Replacements in a nanobody against a Flavobacteriaceae aspartyl protease

Our target is an aspartyl protease from Flavobacteriaceae, or possibly one domain of it: MSDKEIEIRLDLKIDEHGFFYTNMDISKNDLSKTAYNCKVIIDTGASTSLIKPHLAENINIIRYGETNISNPLSLERERTNAYEVNLSNDLIMIPKLKCIEMKDLLYPADFLIGINVIKHYDFHWDSLNKNAYMVFRNKNHDV

Our starting nanobody, numbered sequentially along the chain, is: QVQLQESGGGLVQAGGSLRLSCAASGNTLGILVLGWYRQAPGKEREFVAAISYFGTPTYADSVKGRFTISRDNAKNTVYLQMNSLKPEDTAVYYCASLSRRYWGQGTQVTVSS

Every structure and every effect on binding here is a computed prediction, not a measurement.

We begin with Tyr59→Arg and Ser97→Thr, and this mutant is predicted to bind the target worse than its parent, the starting design. The binder's Tyr59, in CDR2, only grazes the target's Asn29 and Asp30, and its Ser97, in CDR3, only grazes target Asp90. The mutant cannot be placed reliably on the target, so the contacts offer no explanation. We keep the parent.

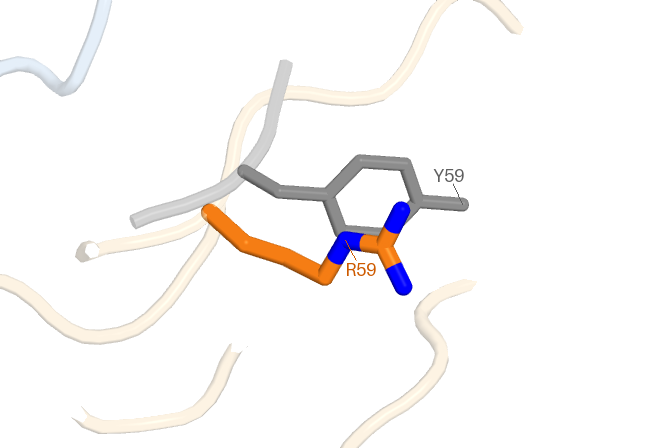
Tyr59→Arg, with the old side chain gray and the new one orange; target residues, blue in these close-ups, are too distant to appear here. The close-ups each come from a single predicted structure, whose polar contacts are dashed; some don't hold up in repeat predictions, and the text doesn't count them.

Predicted binding after Ser97→Ala alone is far worse than that of the parent, and again the docking is uncertain. Alanine simply removes a hydroxyl. Since the serine hardly meets target Asp90, it may help shape the base of CDR3, though that is an inference. Serine stays.

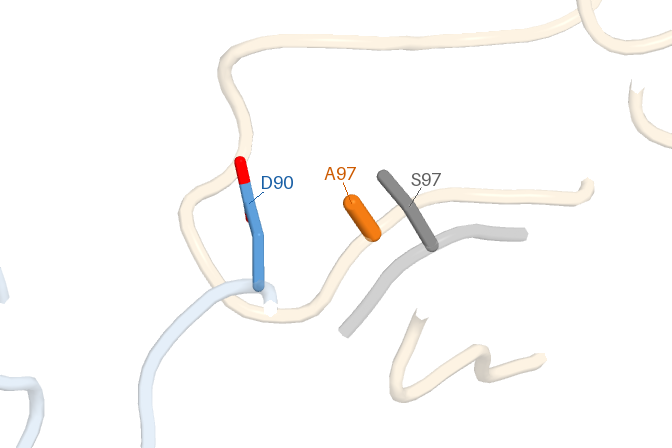
Ser97→Ala, shown with target Asp90.

With Ile31→Arg and Pro57→Thr applied, binding is expected to be enhanced. The binder's Ile31, in CDR1, only brushes target Asp90, whereas the longer arginine hydrogen-bonds to the backbone of target Glu7 and lies against Ile8. Binder position 57 skims target Met93 either way. Nearby, binder Leu32 gives up its hold on target Ile8 and Leu91, and binder Thr58 gains a hydrogen bond to the backbone of target Asn29. Arginine has the more visible role, but we cannot separate the two replacements. Both enter the new parent.

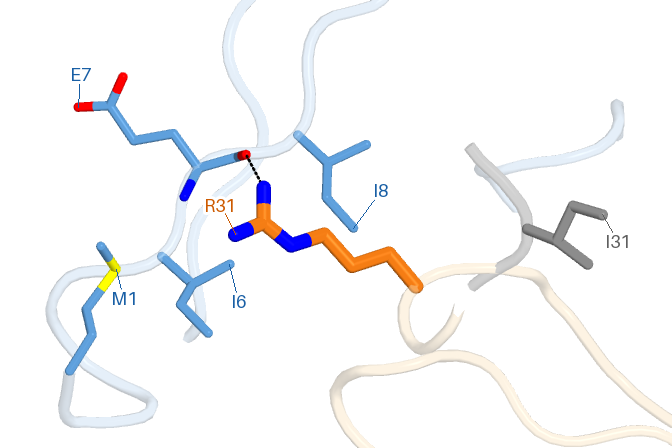
Ile31→Arg near target Ile6, Glu7 and Ile8, with the old binder superimposed on the new pose.

If we give this parent Leu32→Glu and Leu98→Met, the prediction is that it binds much the same. At binder position 32, glutamate keeps little of leucine's contact with the likewise acidic target Asp90. In CDR3, methionine retains target Leu31 and Ser88, trades Met93 for Asn89, and adds a backbone hydrogen bond to Asp90. The rearrangement brings no clear advantage, and we take neither replacement.

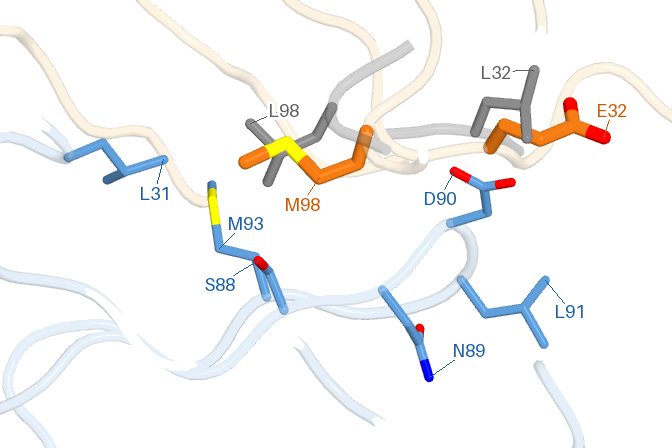
Leu98→Met and Leu32→Glu among target Leu31, Ser88, Asn89, Asp90 and Met93.

For Ser52→Asp with Thr58→Val, both in CDR2, we expect binding to rise. Valine forfeits threonine's hydrogen bond to the backbone of target Asn29, but keeps Met93 and adds Asp30 and Leu31. A methyl in place of a hydroxyl plausibly suits those leucine and methionine neighbours. The new aspartate only lightly meets target Leu91, Ile92 and Met93. The credit belongs to the pair, and this mutant becomes the parent.

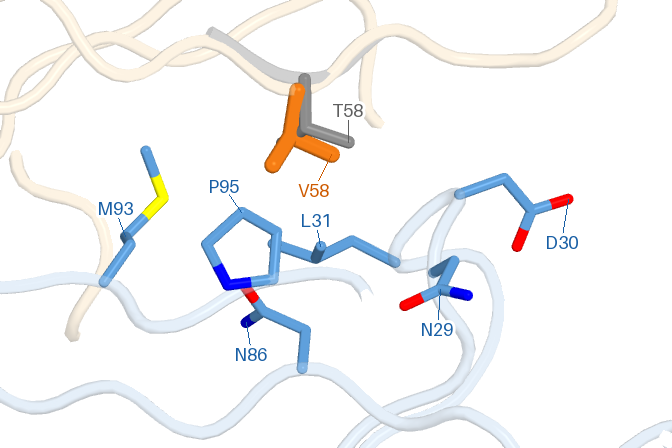
Thr58→Val beside target Asn29, Asp30, Leu31 and Met93.

The mutant carrying Val33→Ala and Ile51→Leu is predicted to bind worse. The binder's Val33, in CDR1, forms a backbone-to-backbone hydrogen bond with target Asp90 and rests along the stretch from Asp90 to Met93. Alanine preserves the bond but nestles against Leu91 alone. Binder position 51 remains marginal to target Met93, so lost nonpolar contact at 33 is the likelier cause. We drop both.

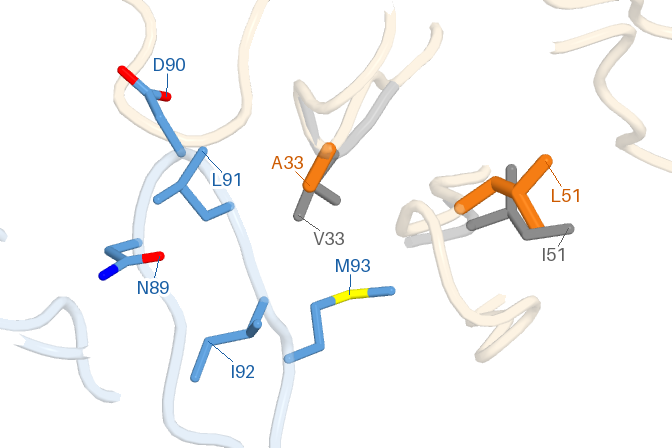
Val33→Ala and Ile51→Leu along target Asn89 through Met93.

After Asp52→Tyr and Val58→Asp, modelled binding is far worse than the parent's. No dependable complex emerges, so we can reason only from the old contacts. The valine sits against target Asp30, Leu31 and Met93, where a carboxylate would face a like charge and greasy side chains. Tyrosine might also crowd target Leu91 through Met93. The parent stands.

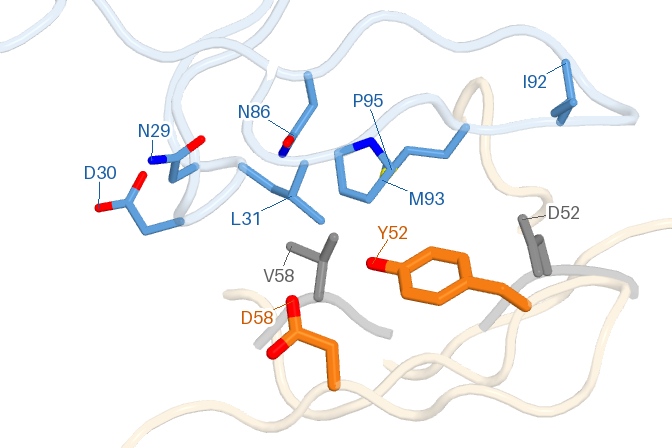
Val58→Asp and Asp52→Tyr with target Asp30, Leu31, Ile92 and Met93.

With Val33→Trp and Phe54→Tyr in place, predicted binding is sharply reduced. Tryptophan keeps the backbone bond to target Asp90 but loses Ile92. In CDR2, phenylalanine covers a target patch made of Ile6, Ile8, Phe136, Arg137 and Asn138, of which tyrosine retains only Ile6 and Asn138. Binder Arg31 also loses its bond to target Glu7. Added bulk may be shifting the nanobody, and new hydrogen bonds from CDR3 to target Asp90 do not compensate. We keep neither.

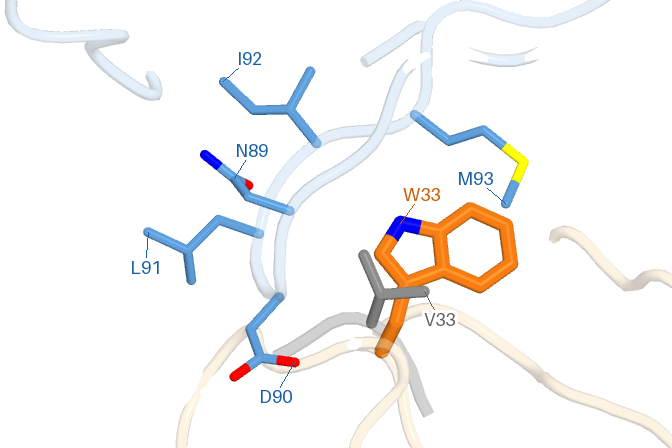
Val33→Trp against target Asn89 through Met93.

Given Asp52→Trp alone, the binder is expected to hold the target less well. Where aspartate makes only glancing contact, tryptophan hydrogen-bonds to the backbone of target Leu91 and reaches Ile92, Met93, Phe136 and His141. However, binder Val33 loses its packing against target Asp90, and binder Ala50 comes away from target Met93. The large ring seems to win contacts at its neighbours' expense, and we stay with aspartate.

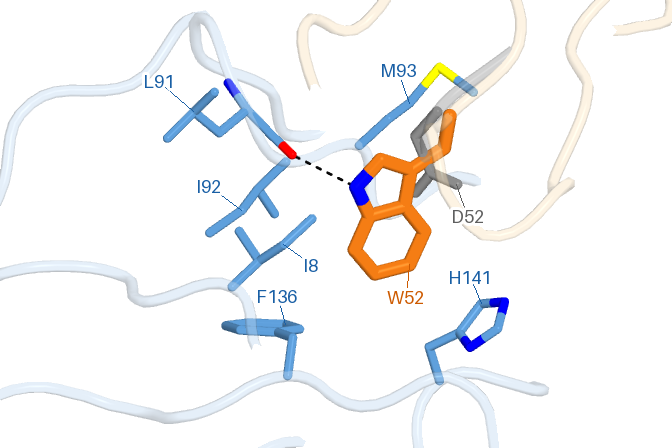
Asp52→Trp among target Leu91, Ile92, Met93, Phe136 and His141.

For Phe54→Leu, the computation has binding rise. Leucine touches the same target residues as phenylalanine: Ile6, Ile8, Phe136, Arg137 and Asn138. Meanwhile, binder Asp52 settles against target Ile92. Perhaps a smaller, still hydrophobic side chain fills this patch while letting CDR2 seat more snugly. Here the credit goes to a single replacement, and we carry it forward.

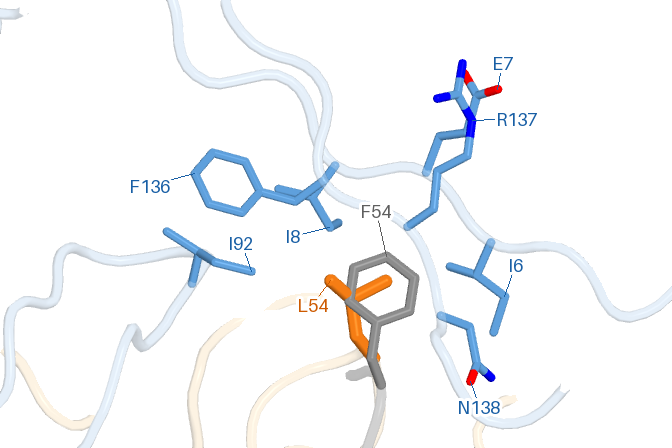
Phe54→Leu facing target Ile6, Ile8, Phe136, Arg137 and Asn138.

The mutant with Asp52→Asn and Leu54→Val is predicted to bind far worse than this new parent. Asparagine keeps the hydrogen bond that aspartate now makes to the backbone of target Met93, but loses Ile92. Valine holds only target Arg137 and Asn138, leaving Ile6, Ile8 and Phe136. Both replacements shed contact with hydrophobic residues, which may explain the drop, and both are discarded.

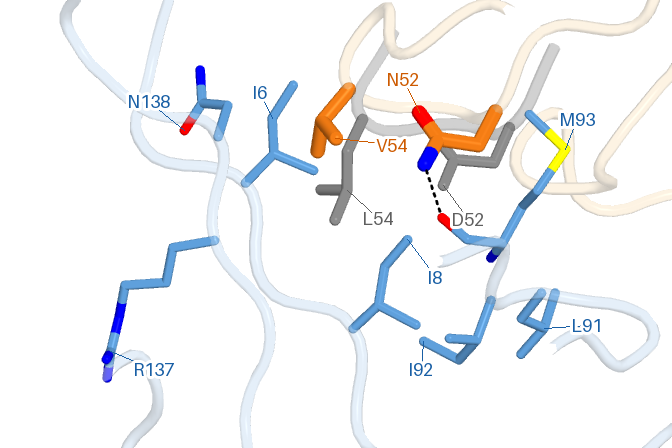
Leu54→Val and Asp52→Asn with target Ile6, Ile8, Ile92, Met93, Arg137 and Asn138.

Computed binding after Ile51→Phe and Leu54→Val is also far below the parent's. Binder position 51 scarcely reaches target Met93 with either side chain. This time valine contacts target Glu7, Ile8, Phe136 and Arg137, but misses Ile6 and Asn138. Valine is never tested alone, yet these two mutants suggest that it is too short to span the patch. The parent is unchanged.

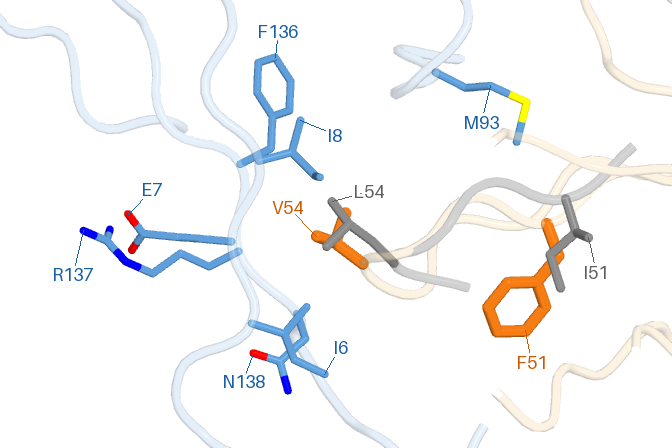
Leu54→Val and Ile51→Phe with target Ile6 through Ile8, Met93 and Phe136 through Asn138.

With Thr28→Asn and Asp52→Ser applied, binding is expected to be reduced. Binder position 28, in CDR1, makes no lasting target contact before or after. Going back to serine at 52 sacrifices the packing against target Ile92 and the bond to the Met93 backbone, leaving faint contact with Leu91 and Met93. That points to aspartate being useful here, and we retain the parent.

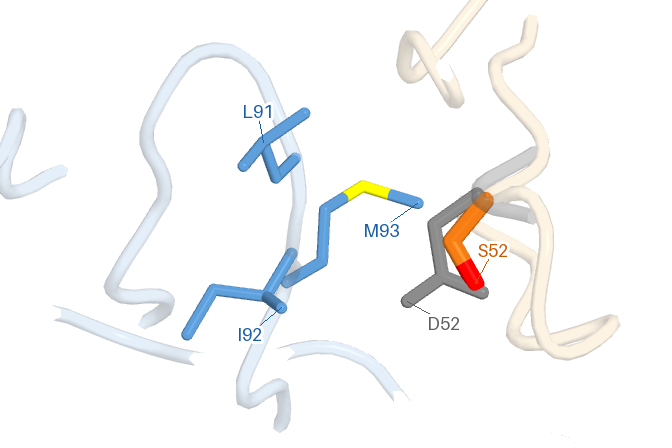
Asp52→Ser next to target Leu91, Ile92 and Met93.

If the binder receives Tyr53→Lys and Thr56→Val, it is predicted to bind about as well as before. Tyrosine lies against target Ile6 and Ile8, while lysine keeps Ile6, possibly through its hydrocarbon stem. Threonine and the similarly shaped valine both rest on target Pro95. These CDR2 positions appear fairly tolerant, but neither replacement is adopted.

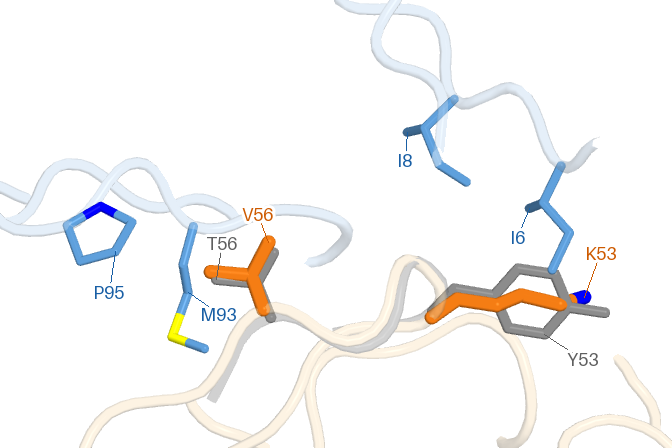
Tyr53→Lys and Thr56→Val with target Ile6, Ile8, Met93 and Pro95.

For Leu98→Met on its own, we expect binding to hold. Methionine keeps leucine's contacts with target Leu31 and Met93 and adds Ser88 and Asn89. The binder's backbone at 98 and 99 also gains hydrogen bonds to target Asp90. So a longer list of contacts need not mean stronger predicted binding, and leucine remains.

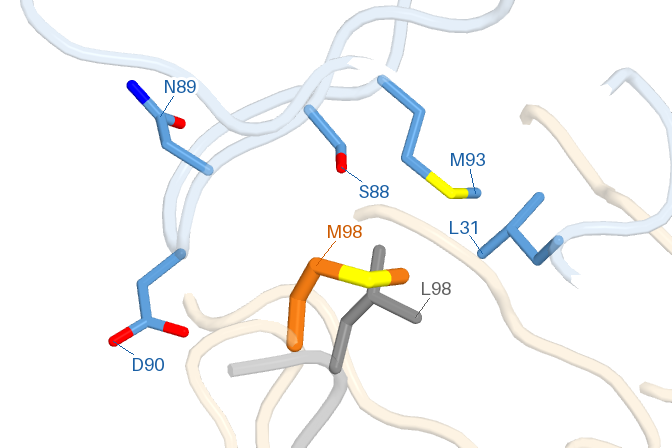
Leu98→Met near target Leu31, Ser88, Asn89, Asp90 and Met93.

The mutant combining Val58→Phe and Tyr59→Lys is modelled as binding far worse. Phenylalanine retains valine's contacts with target Leu31 and Met93 and adds Asn86, while lysine loses tyrosine's light touch on target Asn29 and Asp30. These changes do not explain so large a drop. The ring may be too bulky, or the tyrosine may have a supporting role. We set both replacements aside.

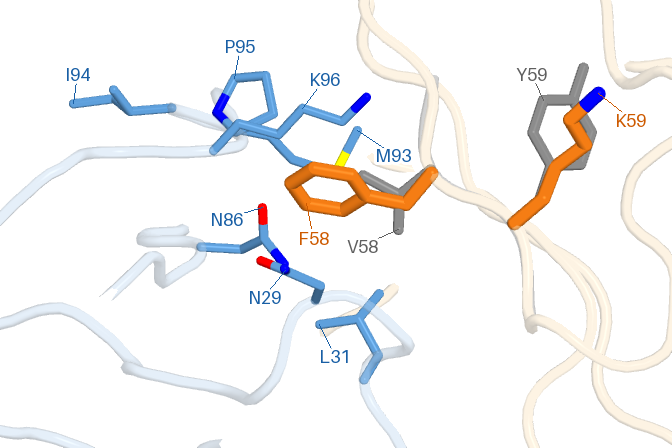
Val58→Phe and Tyr59→Lys with target Asn29, Leu31, Asn86 and Met93.

After Val33→Ile and Leu98→Trp, predicted binding is worse than the parent's. Isoleucine reproduces valine's contacts with target Asp90 through Met93. Tryptophan keeps target Leu31 and gains packing and a hydrogen bond with Ser88, but leaves Met93. Binder Ala50 also loses target Met93, and binder Arg100 loses its hydrogen bond to target Tyr36. We might suspect the bulky tryptophan, though the pair leaves this open. Neither is kept.

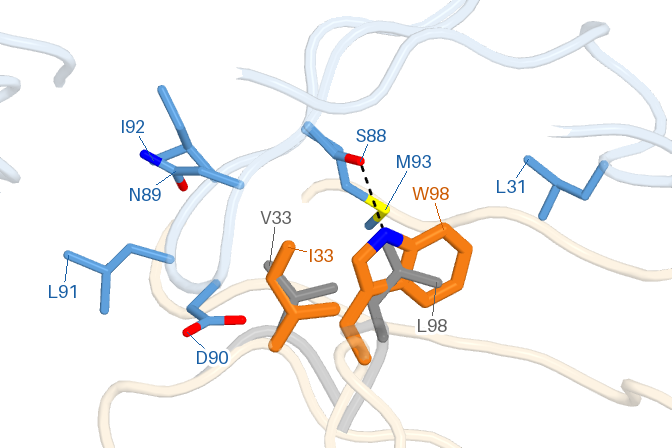
Val33→Ile and Leu98→Trp with target Leu31 and Ser88 through Met93.

The best design overall therefore carries Ile31→Arg, Ser52→Asp, Phe54→Leu, Pro57→Thr and Thr58→Val. Its interface is modelled with confidence, and it is predicted to bind far better than the starting nanobody.

Its sequence is: QVQLQESGGGLVQAGGSLRLSCAASGNTLGRLVLGWYRQAPGKEREFVAAIDYLGTTVYADSVKGRFTISRDNAKNTVYLQMNSLKPEDTAVYYCASLSRRYWGQGTQVTVSS

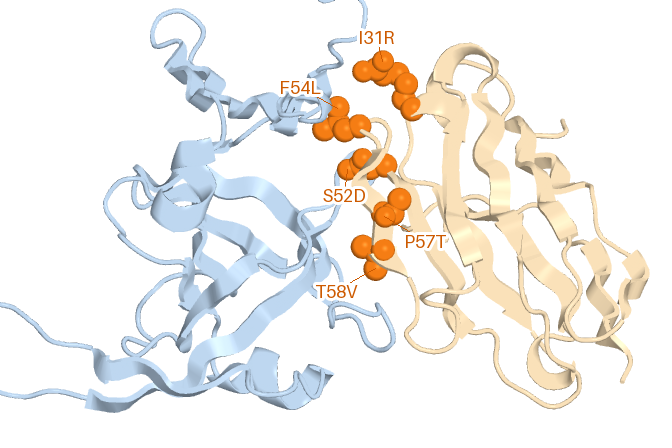
The whole final complex, with the target pale blue, the binder pale orange and the side chains that differ from the start as orange spheres.

So what does this target want from a binder? The predictions favor a close fit along the target's Asp90 through Met93. On the binder, that means valine at 33 with its backbone hydrogen bond, Ala50 against target Met93, and aspartate at 52 against target Ile92. At the target patch around Ile6, Ile8 and Phe136, they favor leucine at binder position 54, apparently long enough to span it without the bulk of a ring. At target Leu31 and Met93, they favor modest nonpolar side chains from the binder: valine at 58, and leucine or methionine at 98, with framework Phe47 also covering target Leu31. Around this core, the binder's Arg31 and Arg100 hydrogen-bond to the target's Glu7 backbone and Tyr36, respectively, and binder Arg101 forms a salt bridge with target Asp90.

The predictions argue directly against tryptophan at binder position 52 and alanine at 97. Less certainly, because the replacements come in pairs, they argue against resizing 33, valine or tyrosine at 54, an acid or a ring at 58, a positive charge at 59, and tryptophan at 98. Above all, they favor side chains sized to their sites over ones that merely touch more of the target.